Engineer: A phenylalanine on a helix of ribonuclease VapC marks the site this 78-residue minibinder is modelled against.

The target is MKILVDTNIILDFLLEREPFLEDAAALFQAIESGLAIGYATATTLTNIFYIARRHTQSIERARQAVRTILAVMRICPVNRAVLRHALEFEIPDFEDAVQIACAFDRRLDAIVTRDLRFAASPIRVLTVRRLLEQLVPTE

The starting binder is QASSSASRLRLAAAALRKYLAYLRYKEENGESVTMDEFLAYLERAFREGNTKVVTEEDLEAFRAFLERFRRMRARYRQ

A model of the two together, with the target as the first chain:
């Protein structure tokens, strides 16, 4: 299963944001172990660096945040075609539109997010908990 | 390594399934639990001989799962 992981889920994991941390940690463990194939956009990684630097006041920790993500996730390129497709979506948040366009163009199975605004997405939208339940059904 | 990729996937899935089942049970009672707290619960049950709660295989699976999680987090912290 190929999934796009929303920026906020990555931040929940890296910044240990409760009450979301445990689900985010379980998702990253599932990706690292090969139960799912996780993607992030290239623009997500630049946002992670910026946010981690402001949060930690450390360029070294911000660089390590990016290295951690690169070690476990595949990267969706953000090229001209992706940006054009993102502009065609009527989605107020342009970063969200870019994520949807990347997931659509790469034929990913779902976007994993906490944000219900993705409900208008042409790609299936799942919460972290719903995705985990699909990866490892109870029976 | 001693285990294959398929064996590692089965261990990861088993550990995750048990953790999610326990999380759902706790949430139904208005509680939460971390992965570390769940491991402590399994270790205690194993020491007490409660084979209905945990087998040796279950405990080994969850330890392996948590070890991989801890290594990933340690890279971020240094």
């Amino acid at each position: 299963m190929k999934i796009l992981v929303d920026t906020n889920i990555i931040l929940d994991f890296l910044l240990e944001r409760e009450p979301f941390l445990e689900d985010a940690a379980a998702l990253f463990q599932a990706i690292e172990s090969g139960l799912a194939i996780g993607y992030a956009t290239a623009t997500t990684l630049t946002n992670i660096f910026y946010i981690a630097r402001r949060h930690t006041q450390s360029i070294e920790r911000a660089r390590q945040a990016v290295r951690t993500i690169l070690a476990v996730m595949r990267i969706c390129p953000v090229n001209r075609a992706v940006l054009r497709h993102a502009l065609e979506f009527e989605i107020p948040d342009f970063e969200d539109a870019v994520q949807i366009a990347c997931a659509f163009d790469r034929r990913l199975d779902a976007i994993v997010t906490r944000d219900l605004r993705f409900a208008a997405s042409p790609i299936r939208v799942l919460t972290v908990r719903r995705l985990l339940e699909q990866l490892v059904p109870t029976e | 390594q001693a285990s294959s990729s398929a064996s590692r996937l089965r261990l990861a899935a088993a550990a995750l399934r048990k953790y999610l089942a326990y999380l759902r049970y706790k949430e139904e009672n208005g509680e939460s639990v971390t992965m570390d707290e769940f491991l402590a619960y399994l270790e205690r049950a194993f020491r007490e001989g409660n084979t209905k709660v945990v087998t040796e295989e279950d405990l080994e699976a969850f330890r392996a799962f948590l070890e991989r999680f801890r290594r990933m987090r340690a890279r971020y912290r240094q």

How do they meet?

Analyst: Every structure and binding effect here is computed, not measured. Binder helix 3 covers that phenylalanine, target Phe13, and forms salt bridges to target Glu16 and Glu32. Helix 1 lies along target Leu35, Leu132 and Val136, while helix 2 sets Met35 against target Ala25 and Ala26. The baseline is always the best design so far.

Engineer: After the binder change Phe65→Tyr in helix 3, does binding go down?

Analyst: No, predicted binding stays level, so Phe65 remains. Either ring rests against target Gln29. The mutant trades a backbone hydrogen bond with Gln29 for a bond to the backbone of target Ala25, apparently an even exchange.

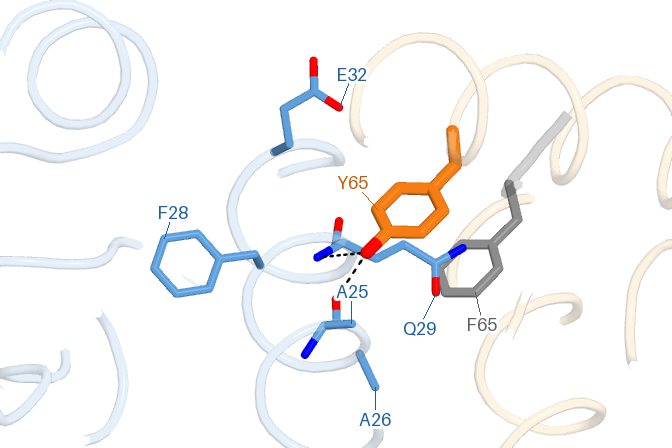
Phe65→Tyr, with the old side chain gray, the new one orange, and target residues including Ala25 and Gln29 blue. In every panel, a dashed line is a polar contact in that particular model; some don't hold up in repeat predictions, and the text doesn't count them.

Engineer: Is Ala13→Phe in helix 1 an improvement or a regression?

Analyst: A predicted regression. Alanine only grazes target Leu35 and Val136, and with phenylalanine the binder has no reliable placement. The neighbours are hydrophobic, but a large, rigid ring may not fit among them.

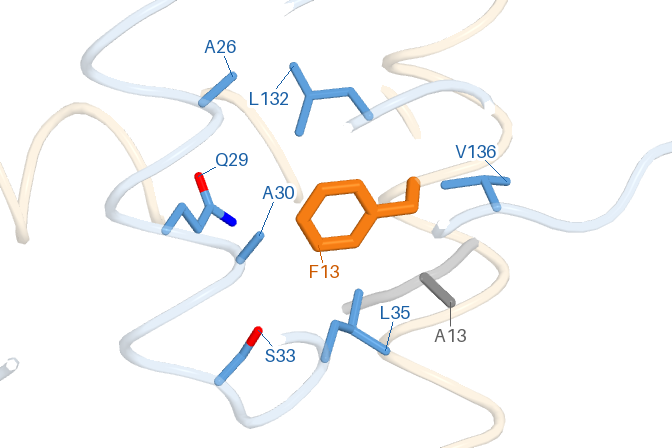
Ala13→Phe near target Leu35, Leu132 and Val136.

Engineer: True or false: Leu20→Phe in helix 1 weakens binding.

Analyst: True, it is predicted to be weaker. Leucine sits against target Leu132, whereas the mutant's position is uncertain. Both side chains are hydrophobic, which suggests that shape matters here.

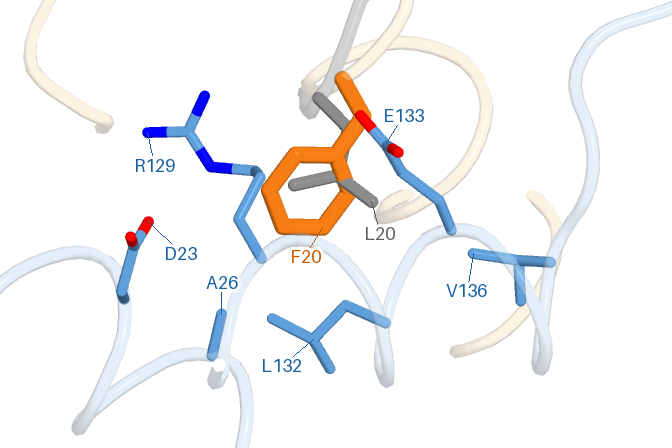
Leu20→Phe near target Arg129, Leu132 and Glu133.

Engineer: With Glu27→Gln in helix 1, plus Met72→Asn and Arg75→Thr in helix 3, does binding fall?

Analyst: Yes, computed binding falls sharply, and no dependable arrangement emerges. In the baseline, Glu27 forms a salt bridge with target Arg129, Met72 nestles against target Phe13, Phe28, Glu32 and Val72, and Arg75 only skims the surface. Losing a charge pair or putting an amide among aromatic rings could hurt, but the effects cannot be separated.

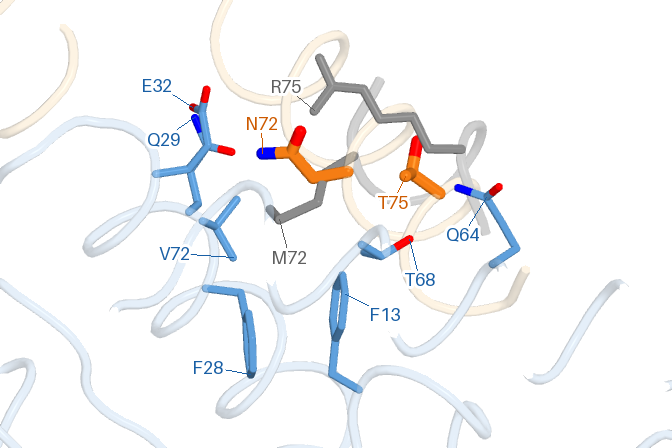
Met72→Asn and Arg75→Thr, laid onto the earlier pose, near target Phe13, Phe28 and Thr68.

Engineer: Does Tyr76→Leu in helix 3 improve on the baseline or fall behind?

Analyst: It improves predicted binding and becomes the baseline. Tyrosine touches target Leu14 and Ala65, while leucine meets target Phe13, Leu14 and Thr68. A compact hydrocarbon side chain probably settles into this largely nonpolar patch better than a long, hydroxyl-tipped ring.

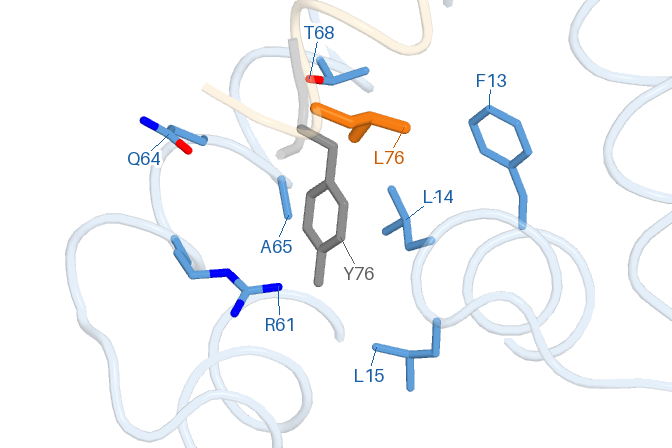
Tyr76→Leu near target Phe13, Leu14, Ala65 and Thr68.

Engineer: True or false: Ala13→Arg in helix 1 makes a weaker binder.

Analyst: False; modelled binding barely shifts, and the change is not kept. Arginine lies against target Leu35 and Val136 and hydrogen-bonds to the backbone of target Leu135. Binder Met72 loses touch with target Glu32, which may offset the gain.

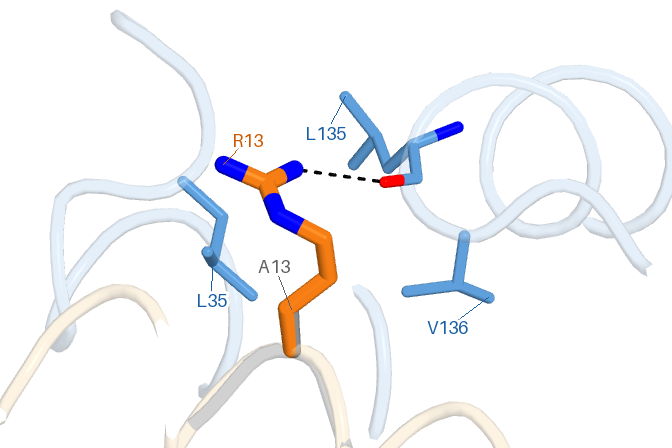
Ala13→Arg near target Leu35, Leu135 and Val136.

Engineer: Does binding drop with Leu20→Ser in helix 1 alongside Phe65→Arg and Arg75→Leu in helix 3?

Analyst: Yes, it is predicted to drop. Ser20 hardly reaches target Leu132, and Leu75 has no stable partner, although Arg65 hydrogen-bonds to target Gln29 and the Glu22 backbone. The binder shifts, gaining packing at Leu16 but losing links such as the salt bridge from its Arg24 to target Glu133. No single change can be blamed.

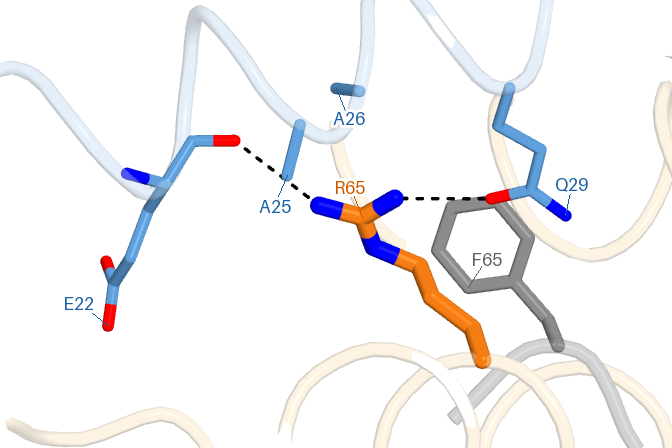
Phe65→Arg, with the old binder laid onto the new pose, near target Glu22, Ala26 and Gln29.

Engineer: Is Leu16→Ile in helix 1 a step forward or back?

Analyst: Forward in predicted binding, and it joins the baseline. Leucine contacts target Val136, while isoleucine also reaches target Ala26, Ala30 and Leu132. Branching closer to the backbone seems to suit this hydrophobic surface. Elsewhere, binder Arg8 and Tyr19 gain hydrogen bonds to the target backbone, though Arg24 loses its salt bridge.

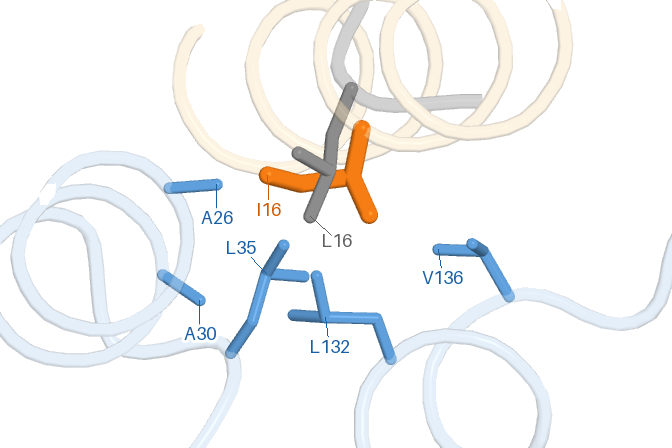
Leu16→Ile near target Ala26, Ala30, Leu132 and Val136.

Engineer: True or false: Ala12→Trp in helix 1 weakens binding.

Analyst: True, it is expected to be far weaker. Alanine fits against target Leu35, and the mutant cannot be placed with confidence. There is probably no room for an indole ring where the chains come so close.

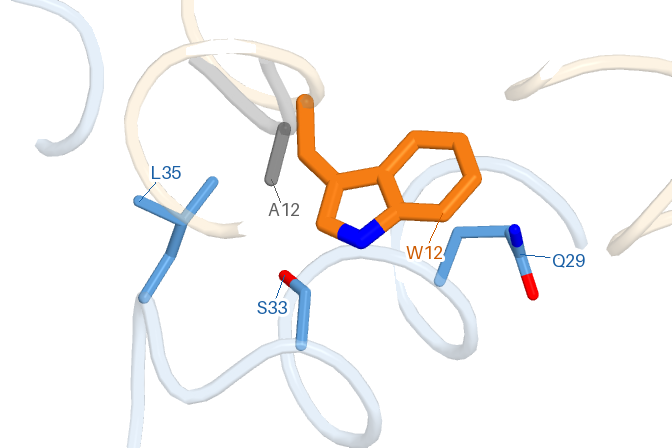
Ala12→Trp near target Gln29, Ser33 and Leu35.

Engineer: After Phe69→Tyr in helix 3, does binding decline?

Analyst: No, computed binding holds level, and the baseline stands. The ring keeps target Ala25 but leaves target Leu21, and its hydroxyl finds no hydrogen bond across the interface. Binder Arg8 also loses its bond to the backbone of target Ser33.

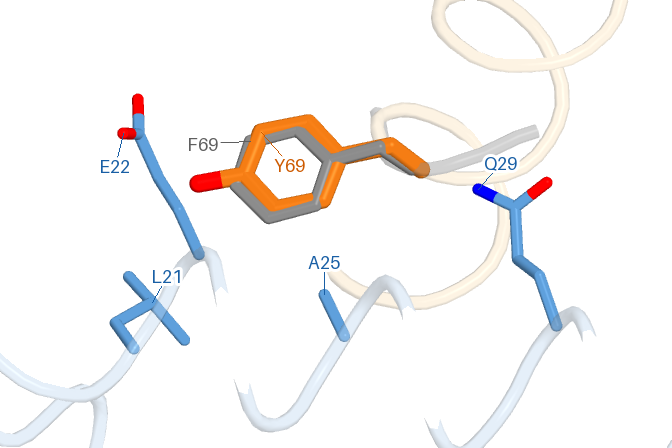
Phe69→Tyr near target Leu21, Glu22 and Ala25.

Engineer: Is Met35→Asn in binder helix 2 an improvement or a regression?

Analyst: A regression in modelled binding. Methionine now rests on target Glu22. Asparagine hydrogen-bonds to it instead, and binder Ile16 loses target Ala30. A hydrogen bond that competes with water may not repay the lost packing.

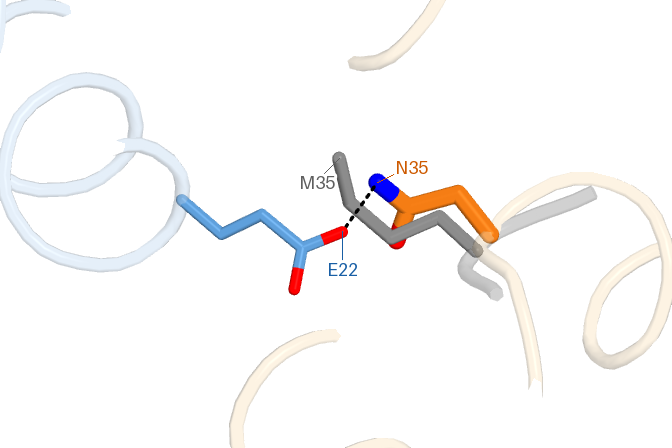
Met35→Asn beside target Glu22.

Engineer: True or false: Leu20→Glu in helix 1 gives a weaker binder.

Analyst: True, much weaker by prediction, with no trustworthy placement. Leucine lies against target Leu132 and Glu133. Glutamate would put a negative charge beside both a hydrophobic side chain and another acid, a likely source of the penalty.

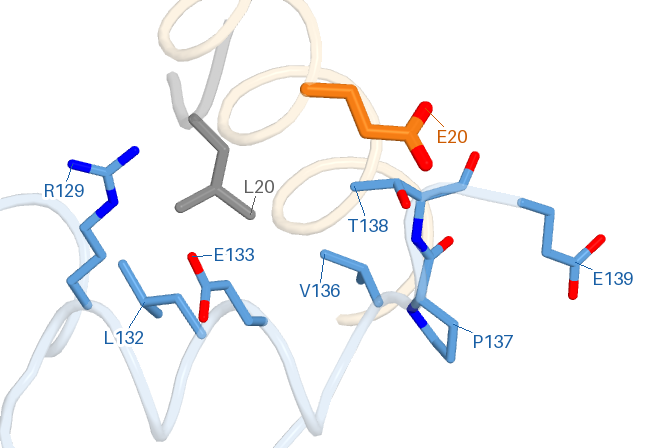
Leu20→Glu, laid onto the earlier pose, near target Leu132, Glu133 and Val136.

Engineer: Does binding go down when Ala13→Arg in helix 1 is combined with Phe69→Tyr and Arg75→Ala in helix 3?

Analyst: No, predicted binding goes up instead, and all three carry forward. Arg13 presses on target Leu35 and Val136, which alanine only brushes. Tyr69 exchanges target Leu21 for Glu22 while keeping Ala25, and position 75 has no lasting contact either way. The first two changes are each neutral on earlier baselines, and binder Ile16 loses some packing here, so the contacts do not readily explain the gain.

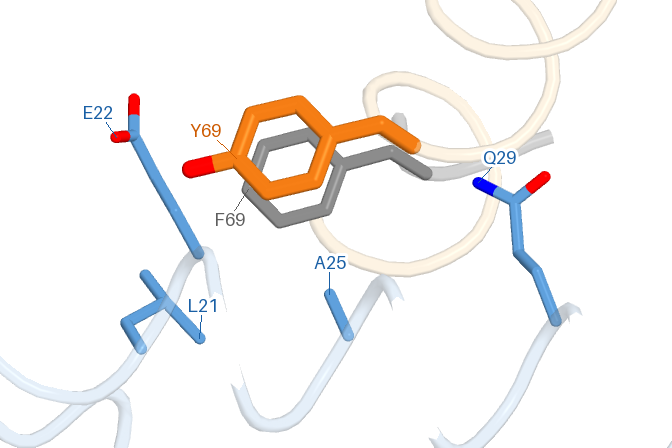
Phe69→Tyr in the combined mutant, near target Leu21, Glu22 and Ala25.

Engineer: Is Glu31→Pro, in the loop after helix 1, better or worse than the baseline?

Analyst: Better in computed binding, so it is kept. Neither residue steadily touches the target, but binder Ile16 regains target Ala30 and binder Arg68 forms a salt bridge with target Glu32. Proline restricts backbone motion and may help hold the helices in position.

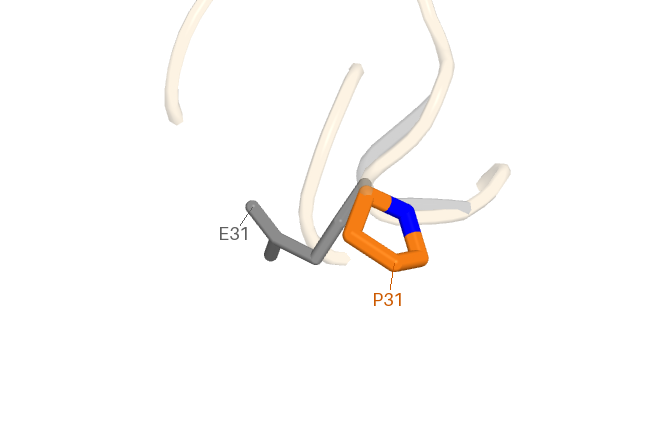
Glu31→Pro, with no target residue close enough to be drawn.

Engineer: True or false: Arg13→Trp in helix 1 weakens binding.

Analyst: True, according to the prediction. Arginine spans target Leu35 and Val136, while tryptophan keeps only Val136. As with phenylalanine, a bulky hydrophobic ring seems a poor fit, despite some new contacts from helix 3 onward.

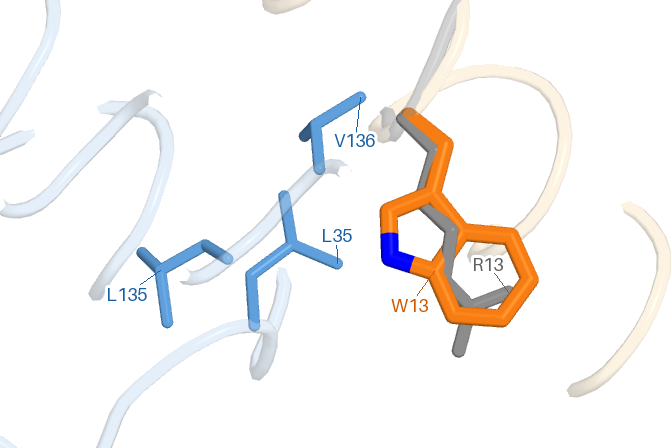
Arg13→Trp near target Leu35, Leu135 and Val136.

Engineer: With Arg13→Glu, Met35→Leu and Tyr69→Phe, one in each binder helix, does binding fall?

Analyst: Yes, modelled binding falls. Binder positions 13 and 35 keep their partners, and Phe69 moves from target Glu22 back to Leu21. Binder Arg17 loses target Val136, and Met72 loses target Ala25 and Gln29. These indirect losses may matter, but cannot be traced to one change.

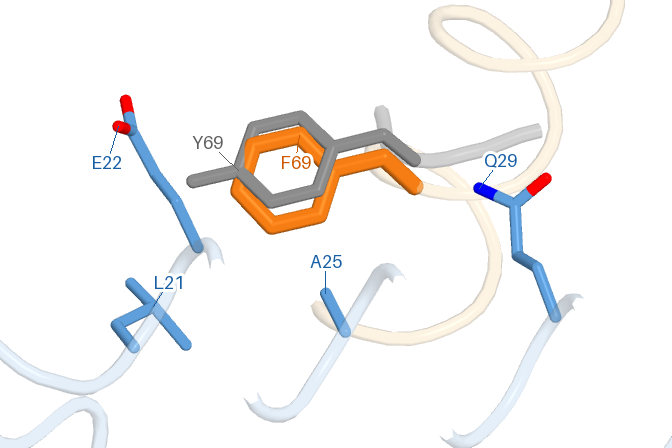
Tyr69→Phe near target Leu21, Glu22 and Ala25.

Engineer: Is Tyr22→Gln in binder helix 1 an improvement or a regression?

Analyst: A large predicted regression. Tyrosine both lies against target Glu22 and hydrogen-bonds to it, while glutamine scarcely reaches it. Binder Met72 and Leu76 also lose some packing. The ring probably supplies a broad surface and holds the hydroxyl where the acid can accept its bond.

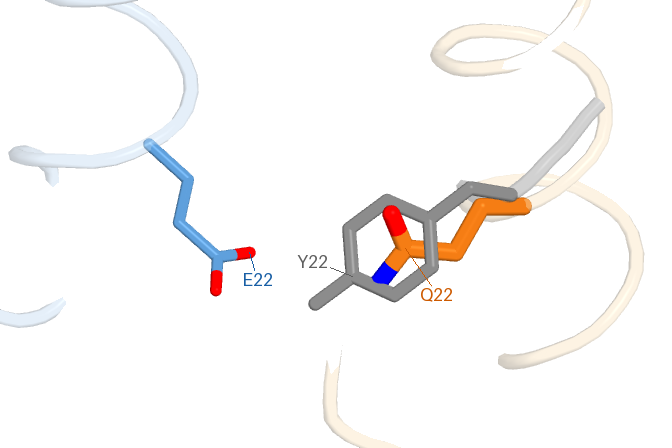
Tyr22→Gln beside target Glu22.

Engineer: True or false: Arg13→His in helix 1 makes binding weaker.

Analyst: False; predicted binding hardly moves, and arginine stays. Histidine keeps the contacts with target Leu35 and Val136, suggesting that a smaller, polar ring fits where larger ones struggle.

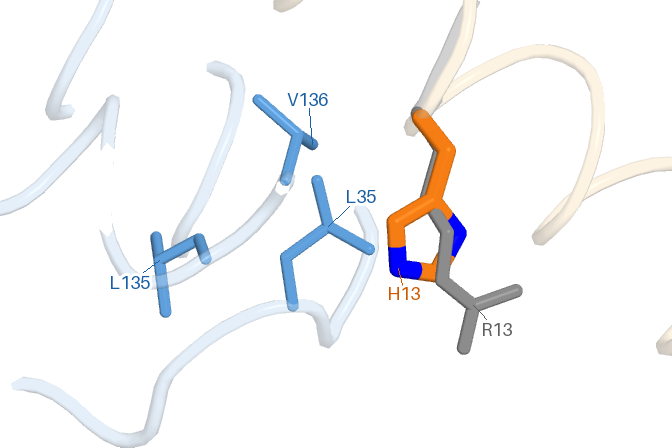
Arg13→His near target Leu35, Leu135 and Val136.

Engineer: After Arg68→Lys in helix 3, does binding go down?

Analyst: No, it is computed to stay level, so Arg68 remains. Both side chains lean on target Gln29 and form a salt bridge with target Glu32. Either long, positive residue appears to serve.

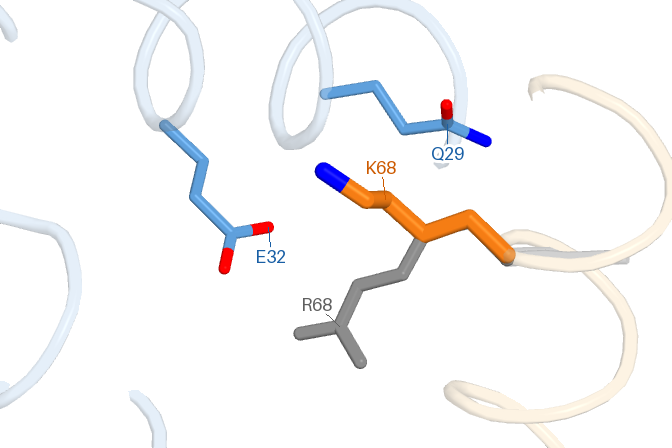
Arg68→Lys near target Gln29 and Glu32.

Engineer: Which design comes out best overall?

Analyst: The one carrying Ala13→Arg, Leu16→Ile, Glu31→Pro, Phe69→Tyr, Arg75→Ala and Tyr76→Leu. It is predicted to bind far better than the start, with a confidently modelled interface.

Its sequence is QASSSASRLRLARAAIRKYLAYLRYKEENGPSVTMDEFLAYLERAFREGNTKVVTEEDLEAFRAFLERYRRMRAALRQ

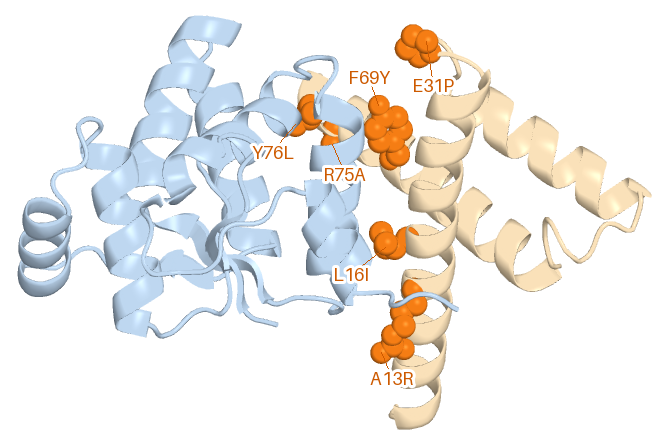
The whole final complex, with the target pale blue, the binder pale orange, and side chains that differ from the start as orange spheres.

Engineer: What does this target want from a binder?

Analyst: The predictions favor closely fitted hydrophobic side chains on two patches. Binder Ile16 and Leu20 cover the area around target Leu132 and Val136, with a small Ala12 against nearby target Leu35. Binder Met72 and Leu76 cover target Phe13 and its neighbours.

They also favor a hydrogen-bonding ring, binder Tyr22, against target Glu22, with Met35 and Tyr69 packed alongside. Complementary charges complete the modelled interface: binder Lys26 meets target Glu22, Glu27 meets target Arg129, Arg73 and Arg77 meet target Glu16, and arginine or lysine at 68 meets target Glu32. Proline at binder position 31 is favored even without steady target contact.

On the binder, the predictions argue against bulky hydrophobic rings at 12, 13 and 20, an acid at 20, and the polar amides glutamine at 22 and asparagine at 35.